The target was region 4 of sigma-70 from Eubacterium.

Target sequence: MEQTERKARTLKQKLNDLNRKHRTLKRRAAYLKWEGTPTMGSTIHSFFDCDNIKGTGGHREAESILTELAEVLNQIVIVEGEIQQAEQEIEQATESAKESWLSTEDKIFYLQTVVGFTLNEIADTLGYSHDYVRHIAG

Starting minibinder sequence: SFPEEQFARVFGVDIREMRLEIFDVDDLRVYSQRAPDGDTQVAIFLKKGDRLEIIDAFTLPPR

Modelled complex:
């Protein structure tokens, strides 16, 4: 009993993971541009951690910073494309479920477990009241 | 318009006095130069087929 099967991520969970990666990359790009980074105002950290005062990377040439920044920006372009593809996949799966001959219960189950919608989102998508969808799902 | 003209327009510099350094990272082309005040001016272009589209422009302070 040393292997555990993990449930596949929903389409919404995959999109959420991509959005998180996108935010991380955007923060890294902002840091490299020196915009609003706490590193420039690290006096507070130095004050509370006086035995770790070190000069760090202050001698990086602009070309080296630009190379790393361009690499991060390229990763952002790639992730933005992946987000668009994930959004299209969600839209396509949602429309396929809406156009199907599945029962209302099966549509709700599919949208919840495969696409990853909340019951409120399912109600809005299918044109039903919130209470109706919760009754069917319950 | 050409990338050099866009760079000059963005930073308000004379195109004839520019000394641009250019390098590529994957689908991006980076144009940069040192401004007289010591800042490095940067414009990032995305390669789209046979043309370049500016996607970012900023300055880096002296290091």
């Amino acid at each position: 009993m040393e292997q555990t099967e993990r449930k596949a991520r929903t389409l919404k969970q995959k999109l959420n993971d991509l959005n998180r990666k996108h935010r991380t990359l955007k923060r890294r790009a902002a840091y490299l541009k020196w915009e609003g980074t706490p590193t420039m105002g690290s006096t507070i950290h130095s004050f509370f951690d006086c035995d770790n005062i070190k000069g760090t990377g202050g001698h990086r040439e602009a070309e080296s910073i630009l190379t790393e920044l361009a690499e991060v920006l390229n990763q952002i372009v790639i992730v933005e494309g992946e987000i668009q593809q994930a959004e299209q996949e969600i839209e396509q799966a949602t429309e396929s479920a809406k156009e199907s001959w599945l029962s209302t219960e099966d549509k709700i189950f599919y949208l919840q477990t495969v696409v990853g919608f909340t019951l409120n989102e399912i109600a809005d998508t299918l044109g039903y009241s919130h209470d109706y969808v919760r009754h069917i799902a319950g | 318009s050409f990338p050099e003209e866009q760079f000059a327009r963005v930073f308000g510099v004379d195109i004839r006095e520019m000394r641009l350094e250019i390098f590529d990272v994957d689908d991006l082309r980076v144009y940069s130069q040192r401004a007289p005040d010591g800042d490095t001016q940067v414009a990032i272009f995305l390669k789209k087929g046979d043309r370049l589209e500016i996607i970012d422009a900023f300055t880096l302070p002296p290091r």

Every structure and outcome here came from computation, and none was measured in an assay.

The first step, Phe58Trp in the binder's fourth strand, was predicted to destabilize the complex greatly. Phe58 had rested against the target's Lys33 and Leu69, whereas the variant could not be placed reliably. The larger indole ring may not have fitted that space.

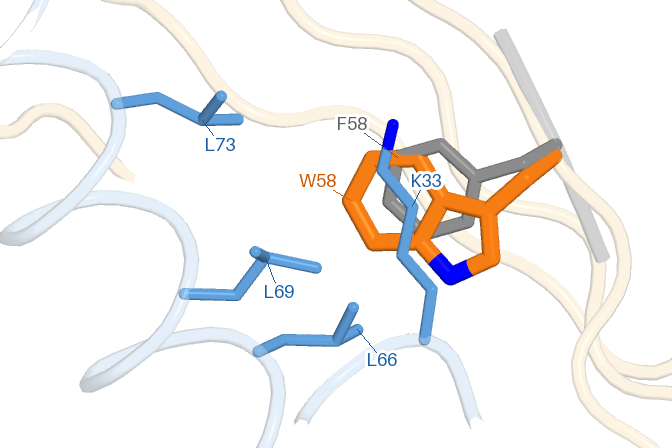
Phe58Trp, with the old side chain in gray, the new one in orange, and target Lys33, Leu66, Leu69 and Leu73 in blue. Each close-up shows one of several predicted models, with close polar atoms joined by dashes; the text follows the consensus of the predictions, so the two can differ.

Pairing Val30Tyr in the second strand with Ile55Phe in the fourth was strongly disfavored by the calculation. The original side chains had only grazed target Ala70 and Val77, respectively, and no dependable binding mode remained. The rings may have crowded the interface, though neither could be blamed alone.

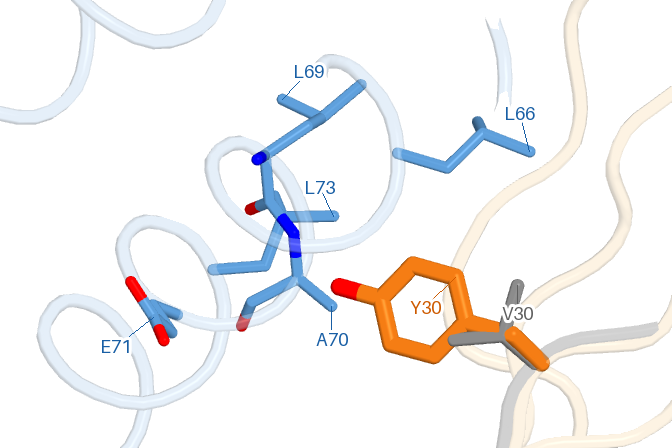
Val30Tyr near target Leu66, Leu69, Ala70 and Leu73.

Leu28Ser, in the second strand, was expected to hurt. Leucine had covered Ala70, Leu73 and Asn74 on a target helix. With serine the binder's position became uncertain, plausibly because a small polar group could not replace that hydrophobic cover.

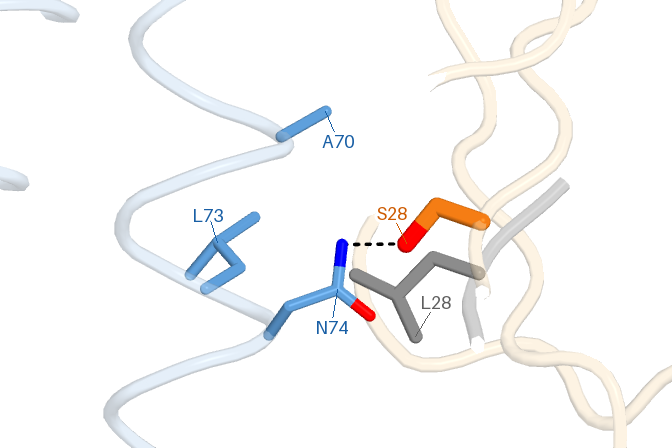
Leu28Ser beside target Ala70, Leu73 and Asn74.

With Asp56Thr, in the fourth strand, the modelled interface deteriorated sharply. Aspartate had formed a salt bridge with target Lys33. Neutral threonine gave no well-defined complex, suggesting that the charge pair helped locate the binder.

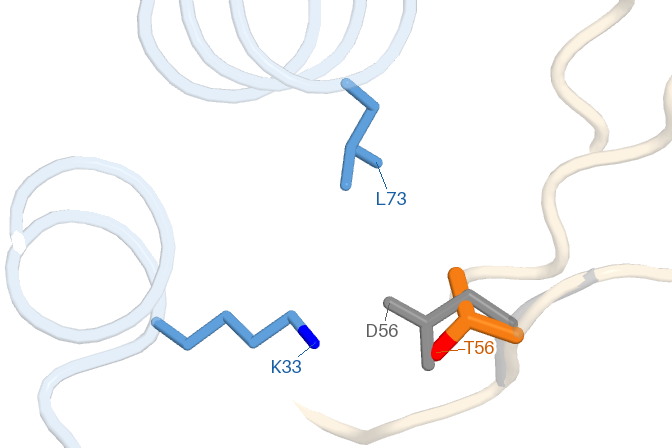
Asp56Thr with target Lys33 and Leu73.

The calculation disfavored Leu60Ala, farther along that strand. Leucine had reached target Lys33 and Leu66, and shortening it left the docking unsettled. A methyl group probably offered too little surface there.

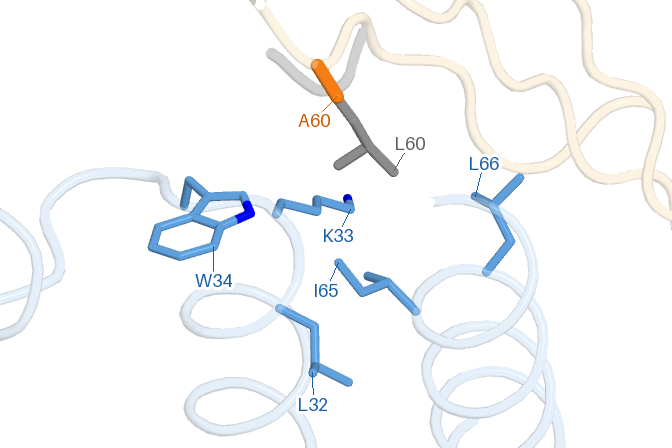
Leu60Ala near target Lys33, Ile65 and Leu66.

Leu60Trp, together with Pro61Ile in the adjoining loop, left the prediction about level. The binder shifted, and Trp60 hydrogen-bonded to the backbone of target Lys33 while lying against Ala62, Ile65 and Leu66. Binder position 61 made no lasting contact in either form, and binder Arg63 lost target Ile65. Gains and losses may have cancelled, and the starting design was retained.

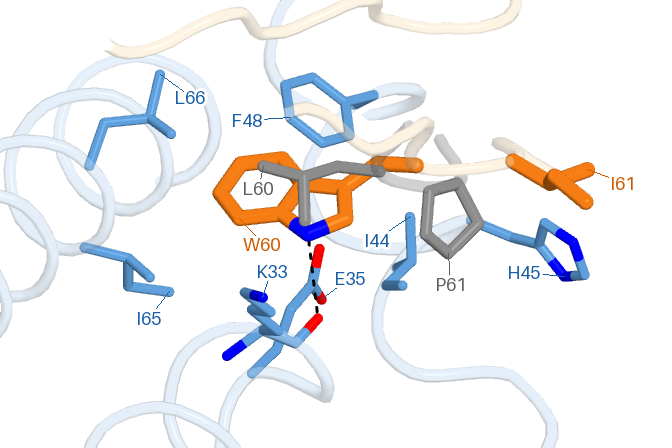
Leu60Trp and Pro61Ile with target Lys33, Phe48, Ile65 and Leu66.

Combining Leu60Phe with Arg63His, at the binder's end, made little computed difference. The binder moved again: position 60 exchanged target Lys33 and Leu66 for Phe48, position 63 let go of target Ile65, and binder Pro62 met target Trp34. This end seemed able to accommodate a large hydrophobic residue by finding other partners. Neither mutation was kept.

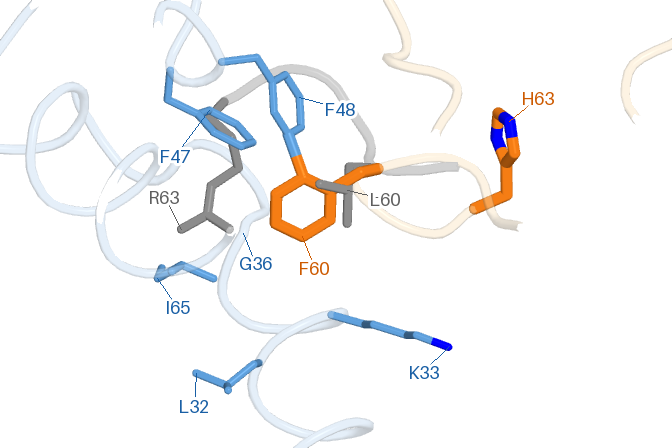
Leu60Phe and Arg63His with target Lys33, Phe48 and Ile65.

Asp56Arg was predicted to destabilize the complex severely. It replaced the acidic partner of target Lys33 with a positive charge, and no trustworthy arrangement emerged. Repulsion may have contributed, although threonine had suggested that losing the acid was damaging enough.

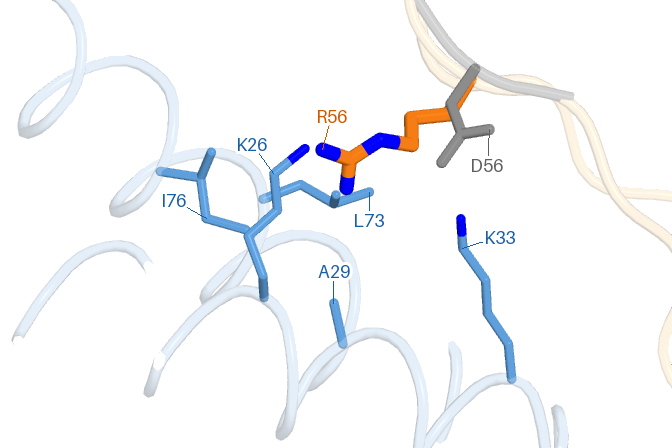
Asp56Arg near target Lys26, Ala29, Lys33 and Leu73.

The next step joined Asp56Arg to Asp26Glu, in the loop between the first two strands, and was expected to hurt badly. Asp26 had hydrogen-bonded to target Asn74, but the variant had no clear placement. Since Asp56Arg was so costly alone, this revealed little about Glu26.

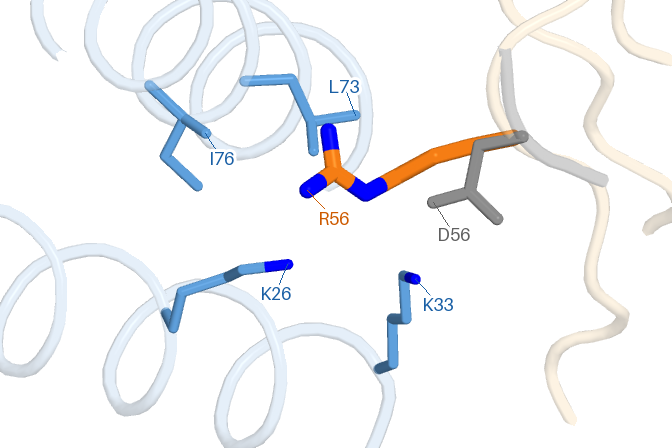
Asp56Arg with target Lys26, Lys33, Leu73 and Ile76.

Phe58Tyr was disfavored by the calculation. Adding a hydroxyl to the ring that had lain against target Lys33 and Leu69 made the binding mode uncertain. Burying that polar group without a partner was one possible cost.

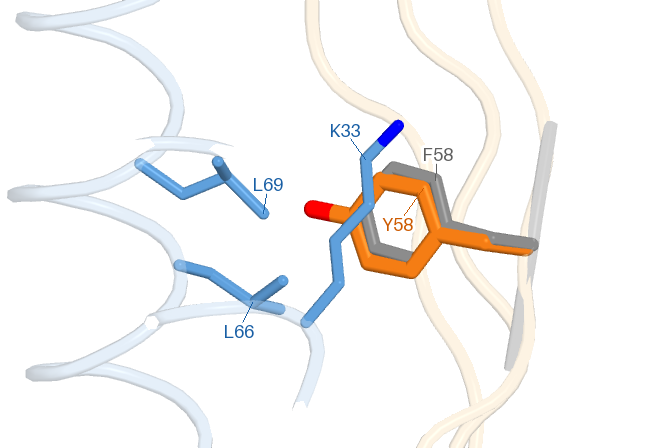
Phe58Tyr beside target Lys33, Leu66 and Leu69.

With Asp56Glu, the modelled interface deteriorated, though less than with threonine or arginine. Glutamate kept the charge that had paired with target Lys33, yet the binder could not be positioned with confidence. The salt bridge apparently depended on side-chain length as well.

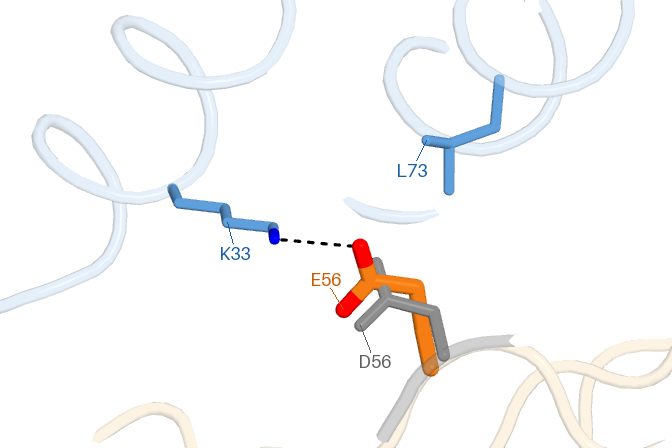
Asp56Glu with target Lys33 and Leu73.

Thr40Leu in the third strand, combined with Arg63Gln, was predicted to stabilize the complex. Leu40, like threonine, only brushed target Ala62 and Leu66. Gln63 gave up arginine's contact with target Ile65 and skimmed His59, Glu61 and Ala62. These faint contacts did not explain the gain, and neither mutation was tested alone. Both entered the best design so far.

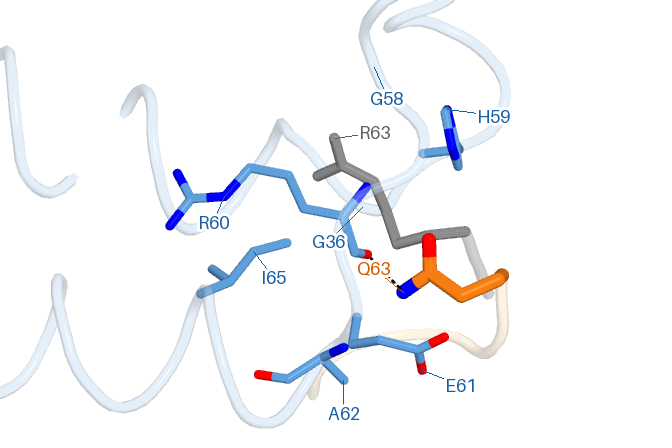
Arg63Gln near target His59, Glu61, Ala62 and Ile65.

On that background, Ser32Leu in the second strand plus Pro62Gln in the terminal loop was strongly disfavored by the calculation. Ser32 had lightly touched target Leu66, while Pro62 had no regular partner. The variant found no reliable fit, which those sparse contacts did little to explain.

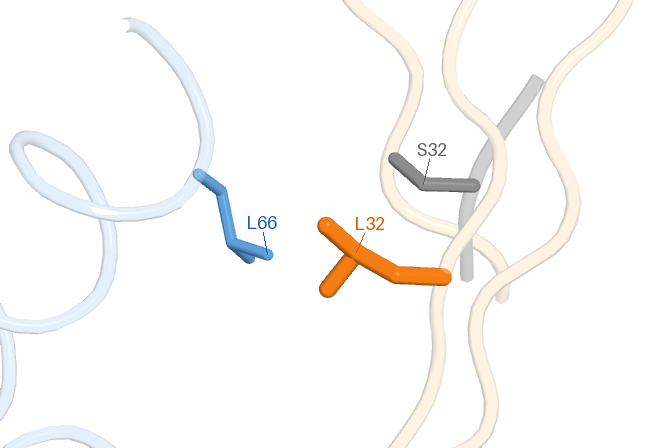
Ser32Leu beside target Leu66.

Ser32Thr alone was expected to hurt greatly. Despite serine's marginal contact with target Leu66, one added methyl group left the complex poorly defined. Both replacements tried here were bulkier than serine, so space may have been tight.

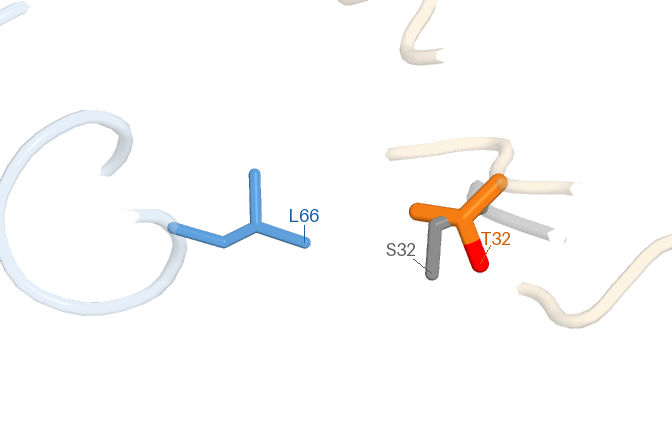
Ser32Thr beside target Leu66.

Phe58Ile made the modelled interface deteriorate steeply. Without the ring against target Lys33 and Leu69, the binder had no settled orientation. Taken with tryptophan and tyrosine, this suggested that the site preferred a flat, nonpolar group of just phenylalanine's size.

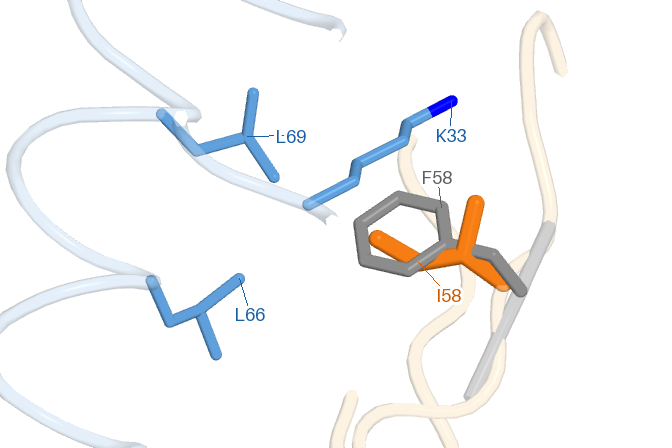
Phe58Ile with target Lys33, Leu66 and Leu69.

Val42Ala, in the third strand, was favored by the calculation. Alanine still met target Leu66, while binder Phe58 now reached that residue too, and binder Leu60 gained target Ala62 and Ile65. Trimming one side chain probably let its neighbors settle closer to the helix. The mutation joined the best design so far.

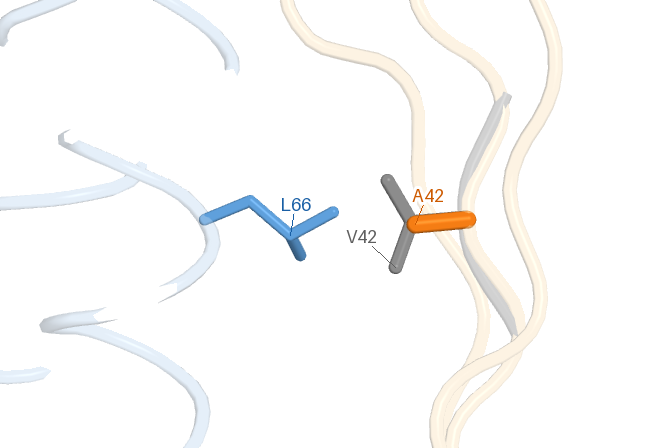
Val42Ala beside target Leu66.

With Asp27Leu, in the loop after the first strand, the modelled interface improved. Aspartate had scarcely reached target Asn74, whereas Leu27 hydrogen-bonded to it through the binder's backbone and leaned on target Val77, a plausible match for a hydrophobic side chain. Elsewhere, binder Pro61 gained target Thr37 and Pro38, while binder Phe23 and Leu60 lost target Thr67 and Lys33, respectively, so the benefit may not have been purely local. Leu27 was carried forward.

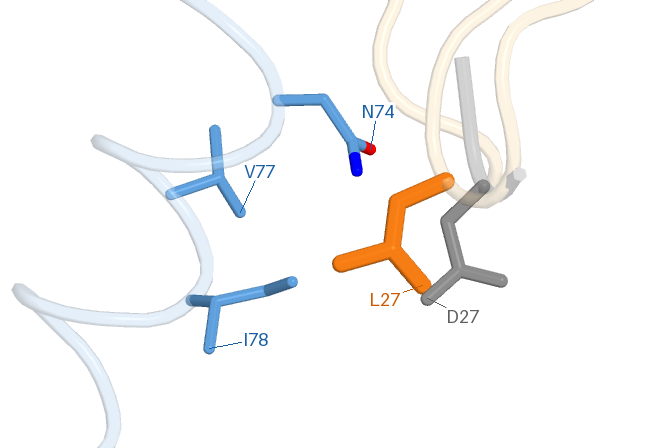
Asp27Leu with target Asn74, Val77 and Ile78.

Asp26Gly was predicted to be roughly neutral. Glycine lost the hydrogen bond to target Asn74, keeping only a glancing contact, and binder Leu27 came away from target Val77. Those interactions appeared dispensable in this setting, but the mutation was not adopted.

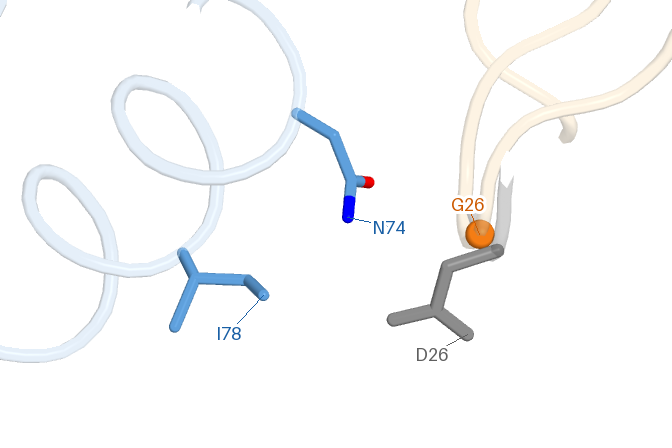
Asp26Gly near target Asn74 and Ile78.

Val30Leu was predicted to destabilize the complex relative to the best design so far. Val30 by then sat against target Leu66, and leucine extended that contact to Ala70. However, binder Phe23 lost both of those partners, suggesting that the longer side chain displaced a useful neighbor. Valine stayed.

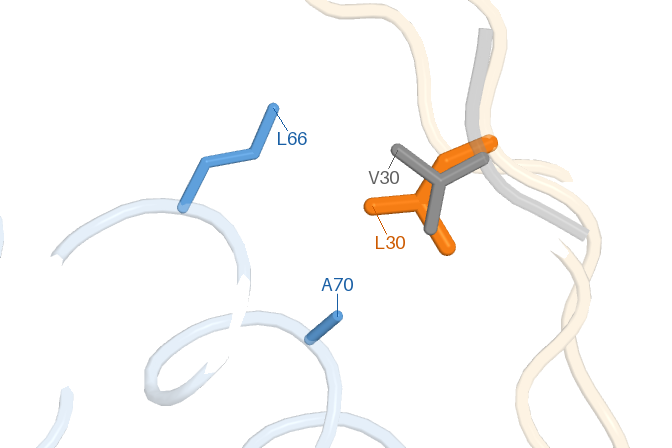
Val30Leu beside target Leu66 and Ala70.

The best design overall carried Asp27Leu, Thr40Leu, Val42Ala and Arg63Gln. The calculation favored it greatly over the start and placed its interface with confidence.

Final sequence: SFPEEQFARVFGVDIREMRLEIFDVDLLRVYSQRAPDGDLQAAIFLKKGDRLEIIDAFTLPPQ

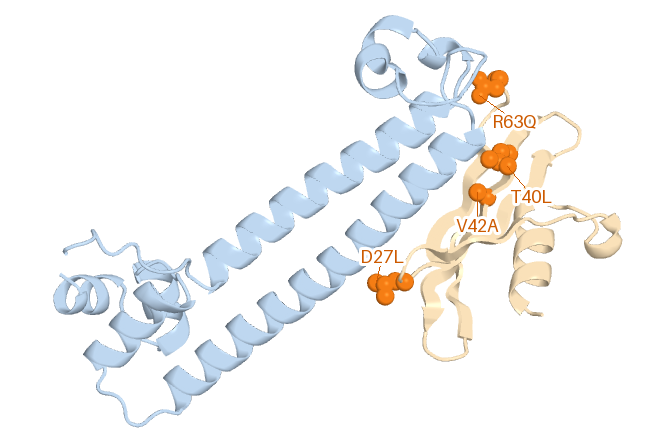
The final complex, with the target in pale blue, the binder in pale orange, and side chains that differ from the start as orange spheres.

For this target, the predictions favored a hydrophobic sheet laid along the target helix from Ala62 to Val77. Binder Phe23, Val30, Leu40, Ala42, Phe58 and Leu60 gathered around target Leu66, while binder Val25, Leu27, Leu28 and Ile44 covered the stretch from target Ala70 to Val77. Salt bridges joined binder Asp56 to target Lys33 and binder Arg34, which was never varied, to target Glu63. The binder loop at positions 26 and 27 hydrogen-bonded to target Asn74, although the bond from Asp26 seemed optional.

On the binder, the calculation preferred aspartate at 56, phenylalanine at 58, leucine at 27 and 28, and a hydrophobic residue of at least leucine's size at 60. Compact side chains did best at the remaining sensitive positions: valine at 30, serine at 32 and alanine at 42. The predictions argued against altering the charge or length at 56, replacing the ring at 58, shrinking 28 or 60, and adding bulk at 30 or 32.